The target is putative 2'-deoxynucleoside 5'-phosphate N-hydrolase 1 from the Patescibacteria group.

Target sequence, possibly one domain of the protein: MNKDIKIYFAGSIRGAEADRKNYLRIIKELKKRYIVLTEHVGNEKMLHKEKKLTDKEIESRDMRWLKEADFVVAEITSPSHGVGIELNESKHQKKPILCIHKNNDKKISAMISGCDDFFVASYTNIDDAISHVESFVKKNQ

Starting nanobody, numbered sequentially and not by an antibody scheme: QVQLVETGGGLVQPGGSLRLSCTASGFTFSDYIVTWYRQAPGKQRELVAVIFPDGDDTNYTDSVRGRFTISRDNTKNMVYLQMNSLKPEDTAVYYCNVLPKESWGQGTQVTVSS

Co-folded model of the target and the binder:
């Protein structure tokens, strides 16, 4: 890795267990390639780690991470108020934004799919998701 | 206010080893992404290594991969950079930081010279 590319990763772990495992693996694989700014762990053993920060401190940290990020990647398969807030803030900061979602029967919100600032891609497996991120980073460098 | 302190630099021959240490006053590393950067004279500061809060996830710039190892000891509130098989190209001032970024410390000089 010849550049310190920072990706703010927004997502929600709210789905079937198989989907959650794939989501966590996406984070782990991205960490091999990029500096991933996320409160989400890529290691299932760490899911039970106690939170030491207050909600105010978490919000402040996450907004500072977003400001420092070169790219924003949002996993939007499961709806999340937090992801929605992060996407809107990313848009106002004029960050390059990629939204990824599992290729399933569920519709993506029109507020995301209808917004020109959001590039949207579906994936079926982890390699597919990572390829979308790599292509997006290359295209928007 | 957070203050980052780097130690362990020095003069070493090519092929030698050094271990750098990063400590902080004013906060605890365990919940933070920790980075090592280096800056050679006349060049921009460049990323060397990163360690994530979940303990096992690390990454390195290609020029140091396989030679350098970043590690964390949360009981001592310390982060290390083990540097093996050092080359003259590794000569730089080495800095640690966290993300979100804090003020840079003074760094620690590493000089690899025969």
């Amino acid at each position: 890795m010849n550049k310190d590319i920072k990706i703010y990763f927004a997502g929600s772990i709210r789905g079937a267990e198989a989907d959650r495992k794939n989501y966590l693996r996406i984070i782990k694989e991205l960490k091999k390639r990029y500096i991933v700014l996320t409160e989400h762990v890529g290691n299932e053993k760490m899911l039970h780690k106690e939170k030491k920060l207050t909600d105010k401190e978490i919000e402040s940290r996450d907004m500072r991470w977003l400001k420092e990020a070169d790219f924003v990647v949002a996993e939007i398969t499961s709806p999340s108020h937090g992801v929605g807030i992060e996407l809107n803030e990313s848009k106002h900061q004029k960050k390059p934004i990629l939204c990824i979602h599992k290729n399933n029967d569920k519709k993506i919100s029109a507020m995301i799919s209808g917004c020109d600032d959001f590039f949207v891609a579906s994936y079926t497996n982890i390699d597919d998701a990572i390829s979308h991120v790599e292509s997006f980073v290359k295209k928007n460098q | 206010q957070v203050q980052l302190v780097e130690t362990g630099g020095g003069l070493v021959q090519p092929g030698g080893s050094l271990r750098l240490s990063c400590t902080a006053s004013g906060f605890t590393f365990s919940d933070y992404i920790v980075t090592w950067y280096r800056q050679a004279p006349g060049k921009q500061r460049e990323l060397v290594a990163v360690i994530f809060p979940d303990g096992d996830d690390t990454n390195y710039t290609d020029s140091v991969r396989g030679r350098f190892t970043i590690s964390r000891d949360n009981t001592k509130n310390m982060v290390y950079l083990q540097m093996n098989s050092l080359k003259p190209e590794d000569t730089a001032v080495y800095y640690c930081n966290v993300l979100p970024k804090e003020s840079w410390g003074q760094g620690t000089q590493v000089t690899v010279s025969s």

All structures and outcomes here are computed predictions, and none has been checked by experiment.

What happens when the binder takes F52->W and D54->E in CDR2, together with P100->W in CDR3? F52 rests against target K31, I35 and V36. D54 forms a salt bridge with target K31 and touches V41 and M46, while P100 lies against target R61, R64 and W65.

Result: The candidate ranks far worse. W52 still meets the target and hydrogen-bonds to its V36 backbone, but E54 loses the salt bridge and only grazes target M46, and W100 hardly reaches target E68. The larger side chains may fit poorly, though no single mutation can be blamed.

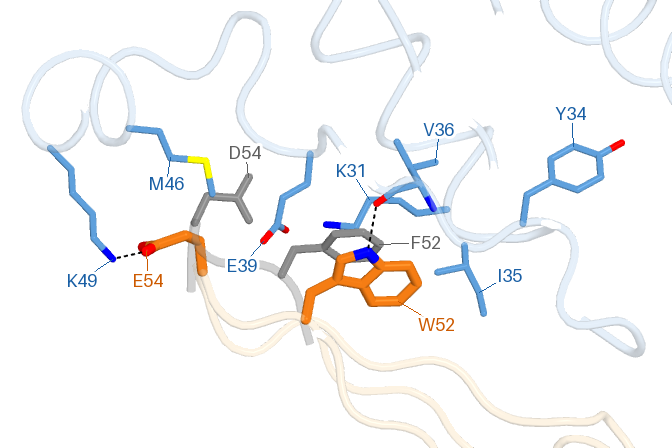
F52->W and D54->E near target K31, V36, E39 and M46, with old side chains gray, new ones orange and target residues blue. In every panel, a dashed line is a polar contact in that particular model; only those that persist from model to model count as bonds in the text.

Suppose the binder takes F52->M, again with D54->E and P100->W. How does a flexible methionine fare where the ring met target K31, I35 and V36?

Result: This set is also strongly disfavored by the calculation. No reliable pose emerges, so there are no new contacts to interpret.

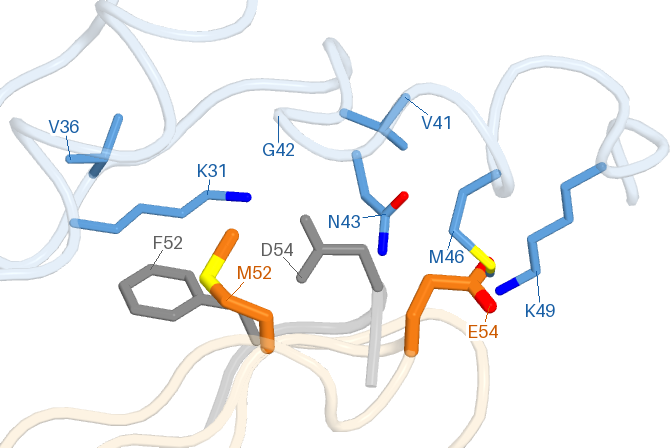
F52->M and D54->E laid onto the parent's pose, near target K31, V41 and M46.

What about L99->P alone? This CDR3 leucine sits against target K6 and L37, and its backbone hydrogen-bonds to target W65.

Result: The mutation is predicted to be very harmful, leaving the binder without a settled placement. Proline restricts the backbone, and placing one directly before P100 may make the loop too stiff to fit.

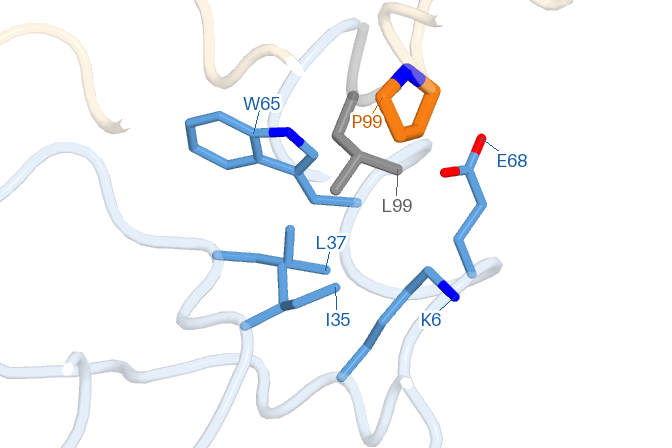
L99->P laid onto the parent's pose, near target K6, L37 and W65.

Binder K101, in CDR3, makes backbone hydrogen bonds to target R64 and E68, but its positive charge lies near target K6. What does K101->G do?

Result: It ranks worse. The charge conflict disappears and the bond to target E68 remains, but the bond to R64 goes, as does one between binder S30 and target K49. The lysine may help hold the loop in shape.

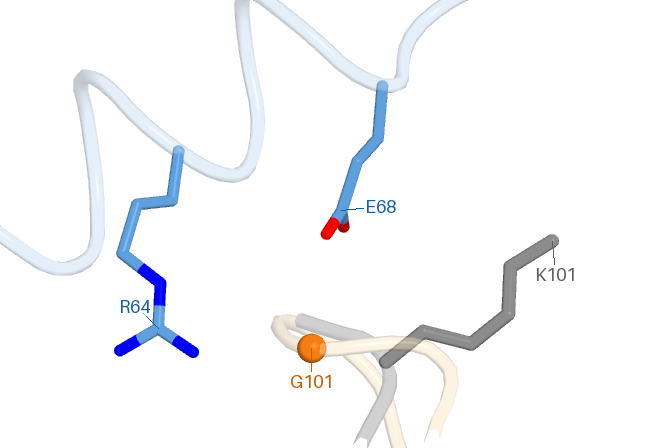
K101->G near target R64 and E68.

How does K101->N compare, putting a neutral polar side chain on the backbone that bonds to target R64 and E68?

Result: This too is disfavored. N101 keeps both bonds and leans on target E68, although binder D54 loses touch with target V41. The contacts do not explain the drop, but both replacements suggest that lysine's length or charge is useful.

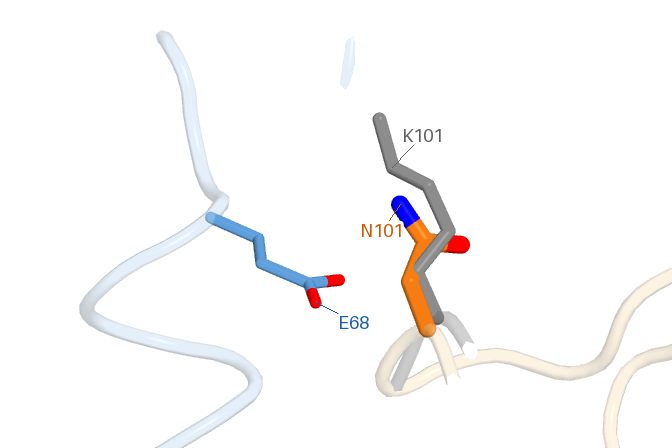
K101->N beside target E68.

What follows from D31->S, F52->R and E102->Y together? Binder D31, in CDR1, forms a salt bridge with target K49. F52 covers target K31, I35 and V36, and binder E102 just brushes target R64.

Result: The candidate ranks far worse and cannot be placed with confidence. Removing two acids and adding an arginine may suit this lysine-rich surface poorly, but the effects cannot be separated.

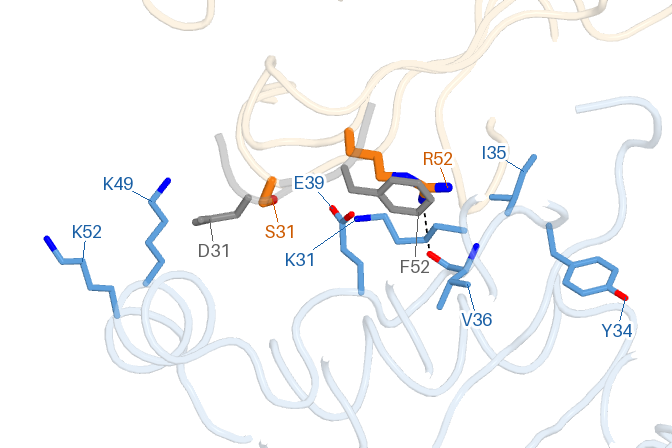
F52->R and D31->S with target K31, V36, E39 and K49.

And if F52->R comes with D54->E and P100->Y? The binder's F52 and D54 both meet target K31, while P100 rests on target R61, R64 and W65.

Result: The calculation strongly disfavors the trio and finds no dependable pose. Every side chain grows, so crowding is one possible cause.

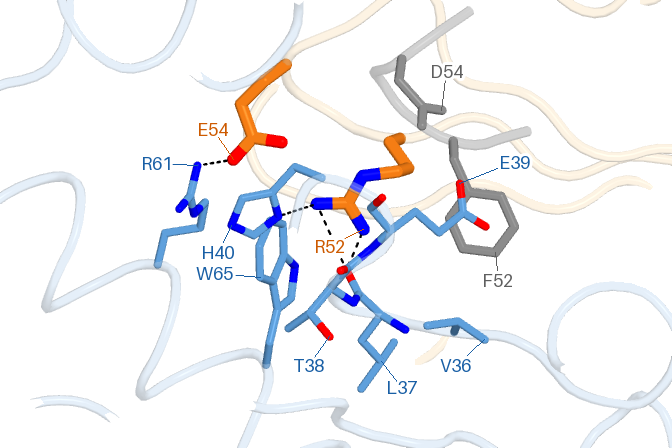
F52->R and D54->E with target V36, L37, E39 and W65.

How do F52->Y, L99->P and P100->G fare together? The first adds a hydroxyl to the ring beside target K31, I35 and V36. The others alter the CDR3 residues that touch target K6, L37, R61, R64 and W65.

Result: The candidate ranks better and becomes the parent sequence, carrying all three mutations forward. Y52 hydrogen-bonds to the backbone of target Y34 and V36 and lies against K31 and E39. P99 keeps the contact with target L37, and the G100 backbone bonds to target R64 and E68.

Elsewhere, binder Y37 gains a hydrogen bond to target K6, and binder P53 meets target E39 and M46. Some contacts are lost, including the salt bridge from binder D57 to target K28. Since L99->P alone was very harmful, context matters: a neighboring glycine may supply the flexibility that proline needs. No one mutation can take the credit.

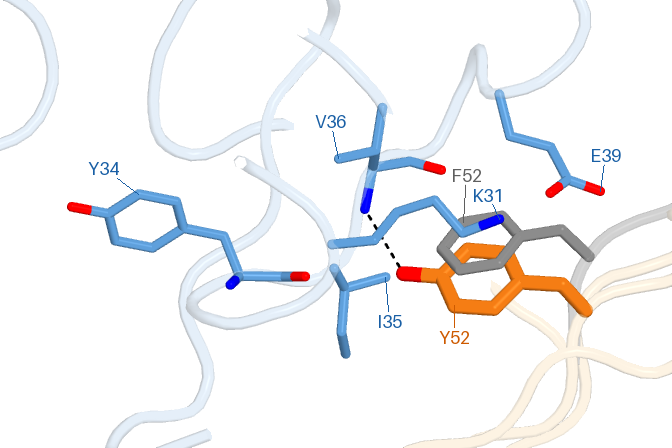
F52->Y among target K31, Y34, V36 and E39.

In the new parent sequence, binder D54 sits near target E39, another negative charge. What does D54->E do on its own?

Result: It is predicted to be very harmful. E54 makes only glancing contact with target E39, N43, K45 and M46. Glutamate keeps the negative charge and adds length, which probably makes it harder to accommodate.

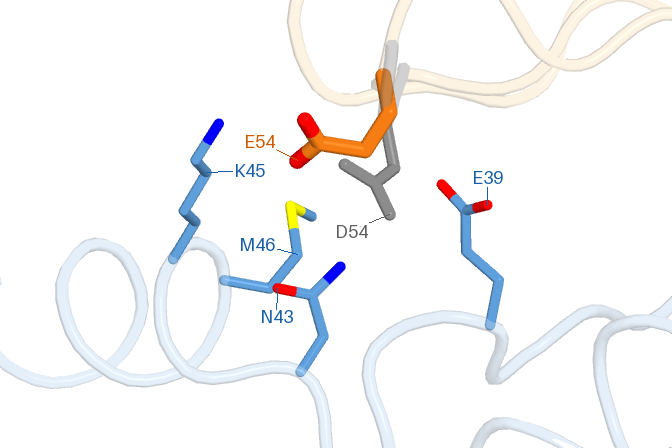
D54->E near target E39, N43, K45 and M46.

Binder D57, in CDR2, lies against target K31 and forms a salt bridge with it. What is the effect of D57->L?

Result: The candidate ranks far worse. L57 scarcely touches target K31, the pose shifts, and binder L47 and N59 come away from target M1. Leucine cannot pair with a charge, so the salt bridge was probably helping to position the whole binder.

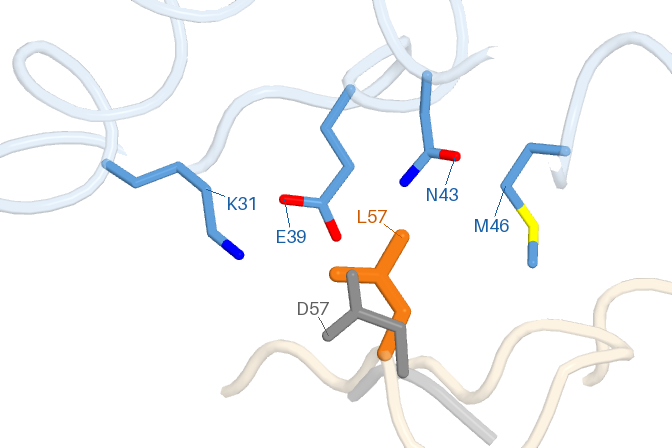
D57->L near target K31 and E39, with the old binder laid onto the new pose.

What comes of Y52->L? The binder's tyrosine rests on target K31 and E39 and bonds to the backbone of Y34 and V36.

Result: Leucine is strongly disfavored, and the predicted complex has no clear arrangement. With neither a flat ring nor a hydroxyl, it presumably cannot replace tyrosine's combination of packing and hydrogen bonding.

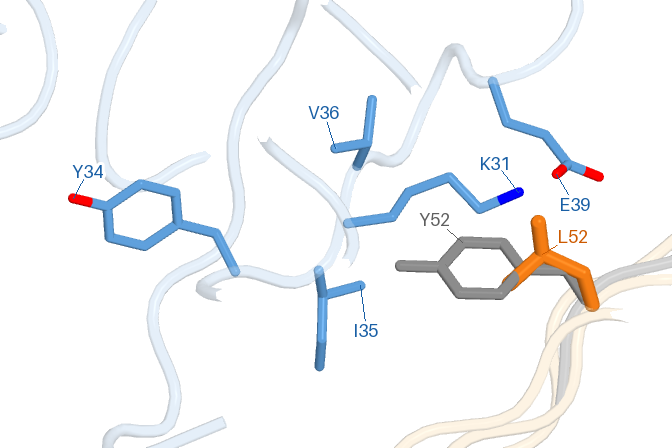
Y52->L laid onto the parent's pose, near target K31, Y34, V36 and E39.

Binder G100 bonds to target R64 and E68 through its backbone. How does G100->Y change things?

Result: It ranks worse. Y100 settles against target R64 and W65, and binder P99 gains contact with target E68, but the backbone bonds at position 100 are gone. Glycine probably permits a loop shape that is worth more than the added packing.

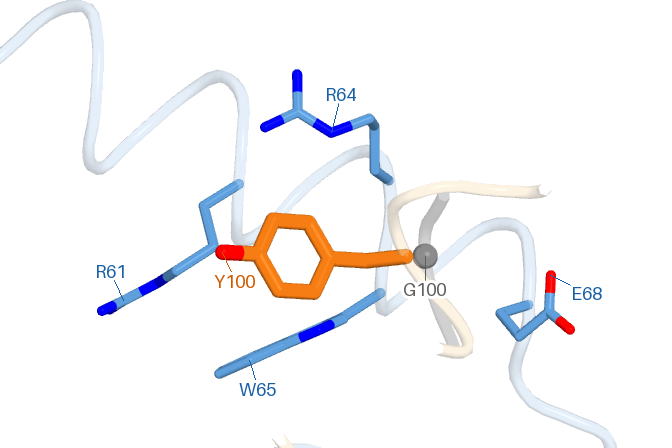
G100->Y near target R61, R64, W65 and E68.

What about Y52->W, which puts a larger aromatic group where the binder meets target K31, E39 and the Y34 and V36 backbone?

Result: The mutation is predicted to be very harmful, with no trustworthy pose. Together with the leucine result, this suggests that the site depends on tyrosine's particular shape and the placement of its hydroxyl.

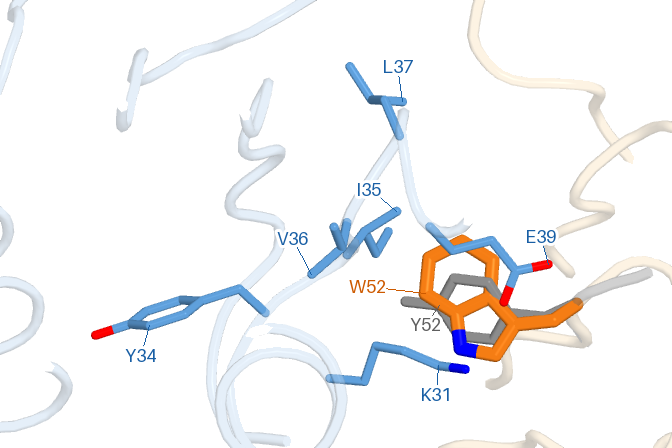
Y52->W laid onto the parent's pose, near target K31, Y34, V36 and E39.

How does the binder respond to D54->N, which swaps the acid beside target E39 for an amide of similar size?

Result: The candidate ranks far better, and N54 joins the parent sequence. It makes a backbone hydrogen bond to target E39 and nestles against E39 and M46. Binder D57 loses some packing against target K31 but keeps the salt bridge. Removing the repulsion without adding length probably lets the loop sit closer, which also fits the poor showing of glutamate.

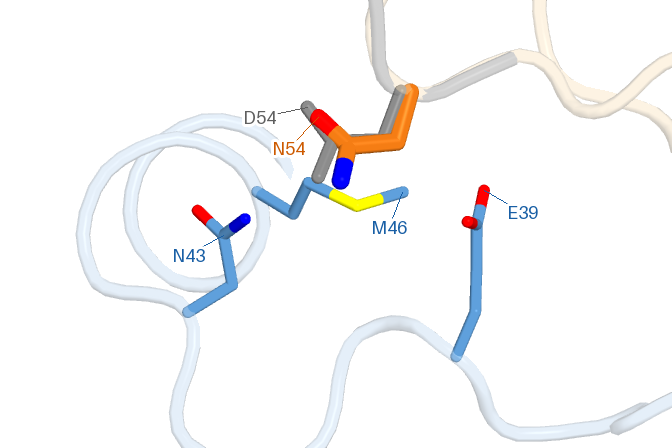
D54->N near target E39, N43 and M46.

Binder N97, at the base of CDR3, has no consistent contact with the target. Does N97->D matter?

Result: It is strongly disfavored, and the binder's placement becomes uncertain. No lost contact explains this. The new charge might disturb the loop or be repelled by target E68.

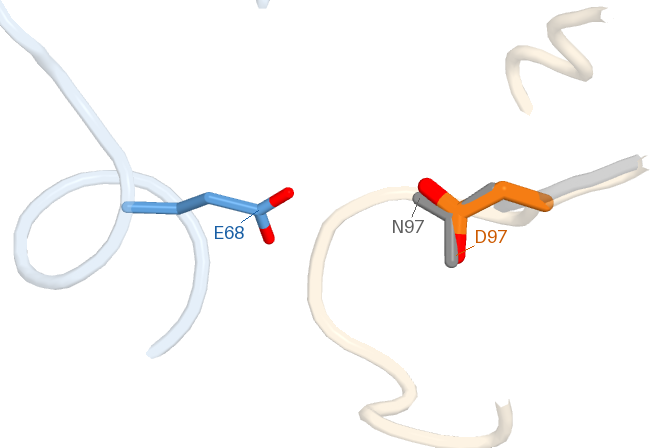
N97->D laid onto the parent's pose, with target E68.

What happens with I33->A, shortening the CDR1 side chain that rests on target L37?

Result: The candidate ranks far worse. A33 no longer reaches the target steadily, and binder N54 loses its contacts with target E39 and M46, although binder D57 regains packing on target K31. The isoleucine probably provides a hydrophobic contact and supports the neighboring CDR2 as well.

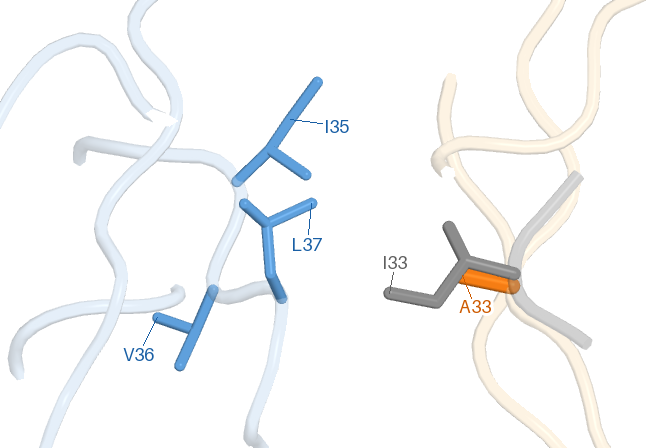
I33->A near target I35, V36 and L37.

What if I33->A, Y52->W and N54->E are combined? In the binder, I33 touches target L37, Y52 bonds to the target's Y34 and V36 backbone, and N54 meets target E39 and M46.

Result: The combination is predicted to be very harmful and gives no convincing pose. Each of these new residues was disfavored separately, and there is no sign that they compensate for one another.

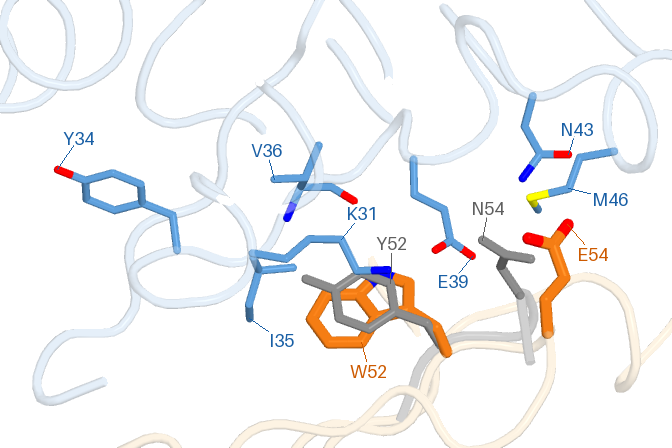
Y52->W and N54->E laid onto the parent's pose, near target K31, V36, E39 and M46.

The best design carries F52->Y, D54->N, L99->P and P100->G. It ranks far better than the start, and its interface is predicted with confidence.

Final sequence: QVQLVETGGGLVQPGGSLRLSCTASGFTFSDYIVTWYRQAPGKQRELVAVIYPNGDDTNYTDSVRGRFTISRDNTKNMVYLQMNSLKPEDTAVYYCNVPGKESWGQGTQVTVSS

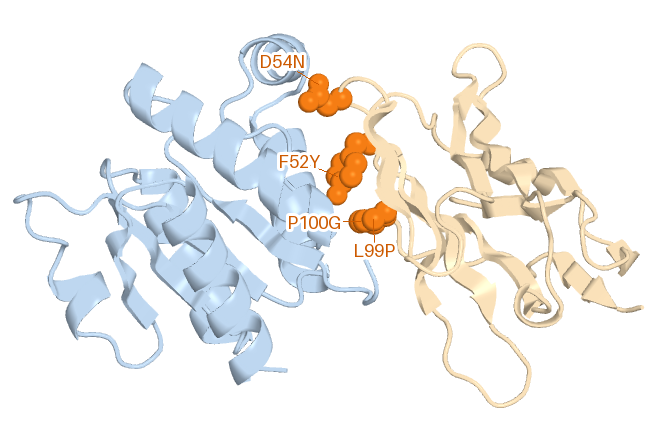
The whole final complex, with the target pale blue, the binder pale orange and side chains that differ from the start as orange spheres.

For this target, the predictions favor a closely fitted CDR2: tyrosine at binder position 52 to reach the target's Y34 and V36 backbone, a short neutral amide at 54 beside target E39, and an acid at 57 to pair with target K31. They also favor a sizable hydrophobic residue at binder position 33, against target L37. In CDR3, they favor P99 accompanied by G100, whose backbone bonds to target R64 and E68, with N97 and K101 retained.

Other modelled contacts come from binder Y37 with target D4 and K6, binder L47, V50, N59, T61 and D62 around the target's N-terminus, and binder E102 with target K67. None was mutated alone, so their importance is untested.

The predictions disfavor leucine or tryptophan at binder position 52, negative charge at 54 or 97, losing the acid at 57, shrinking 33, a bulky ring at 100, and consecutive prolines at 99 and 100.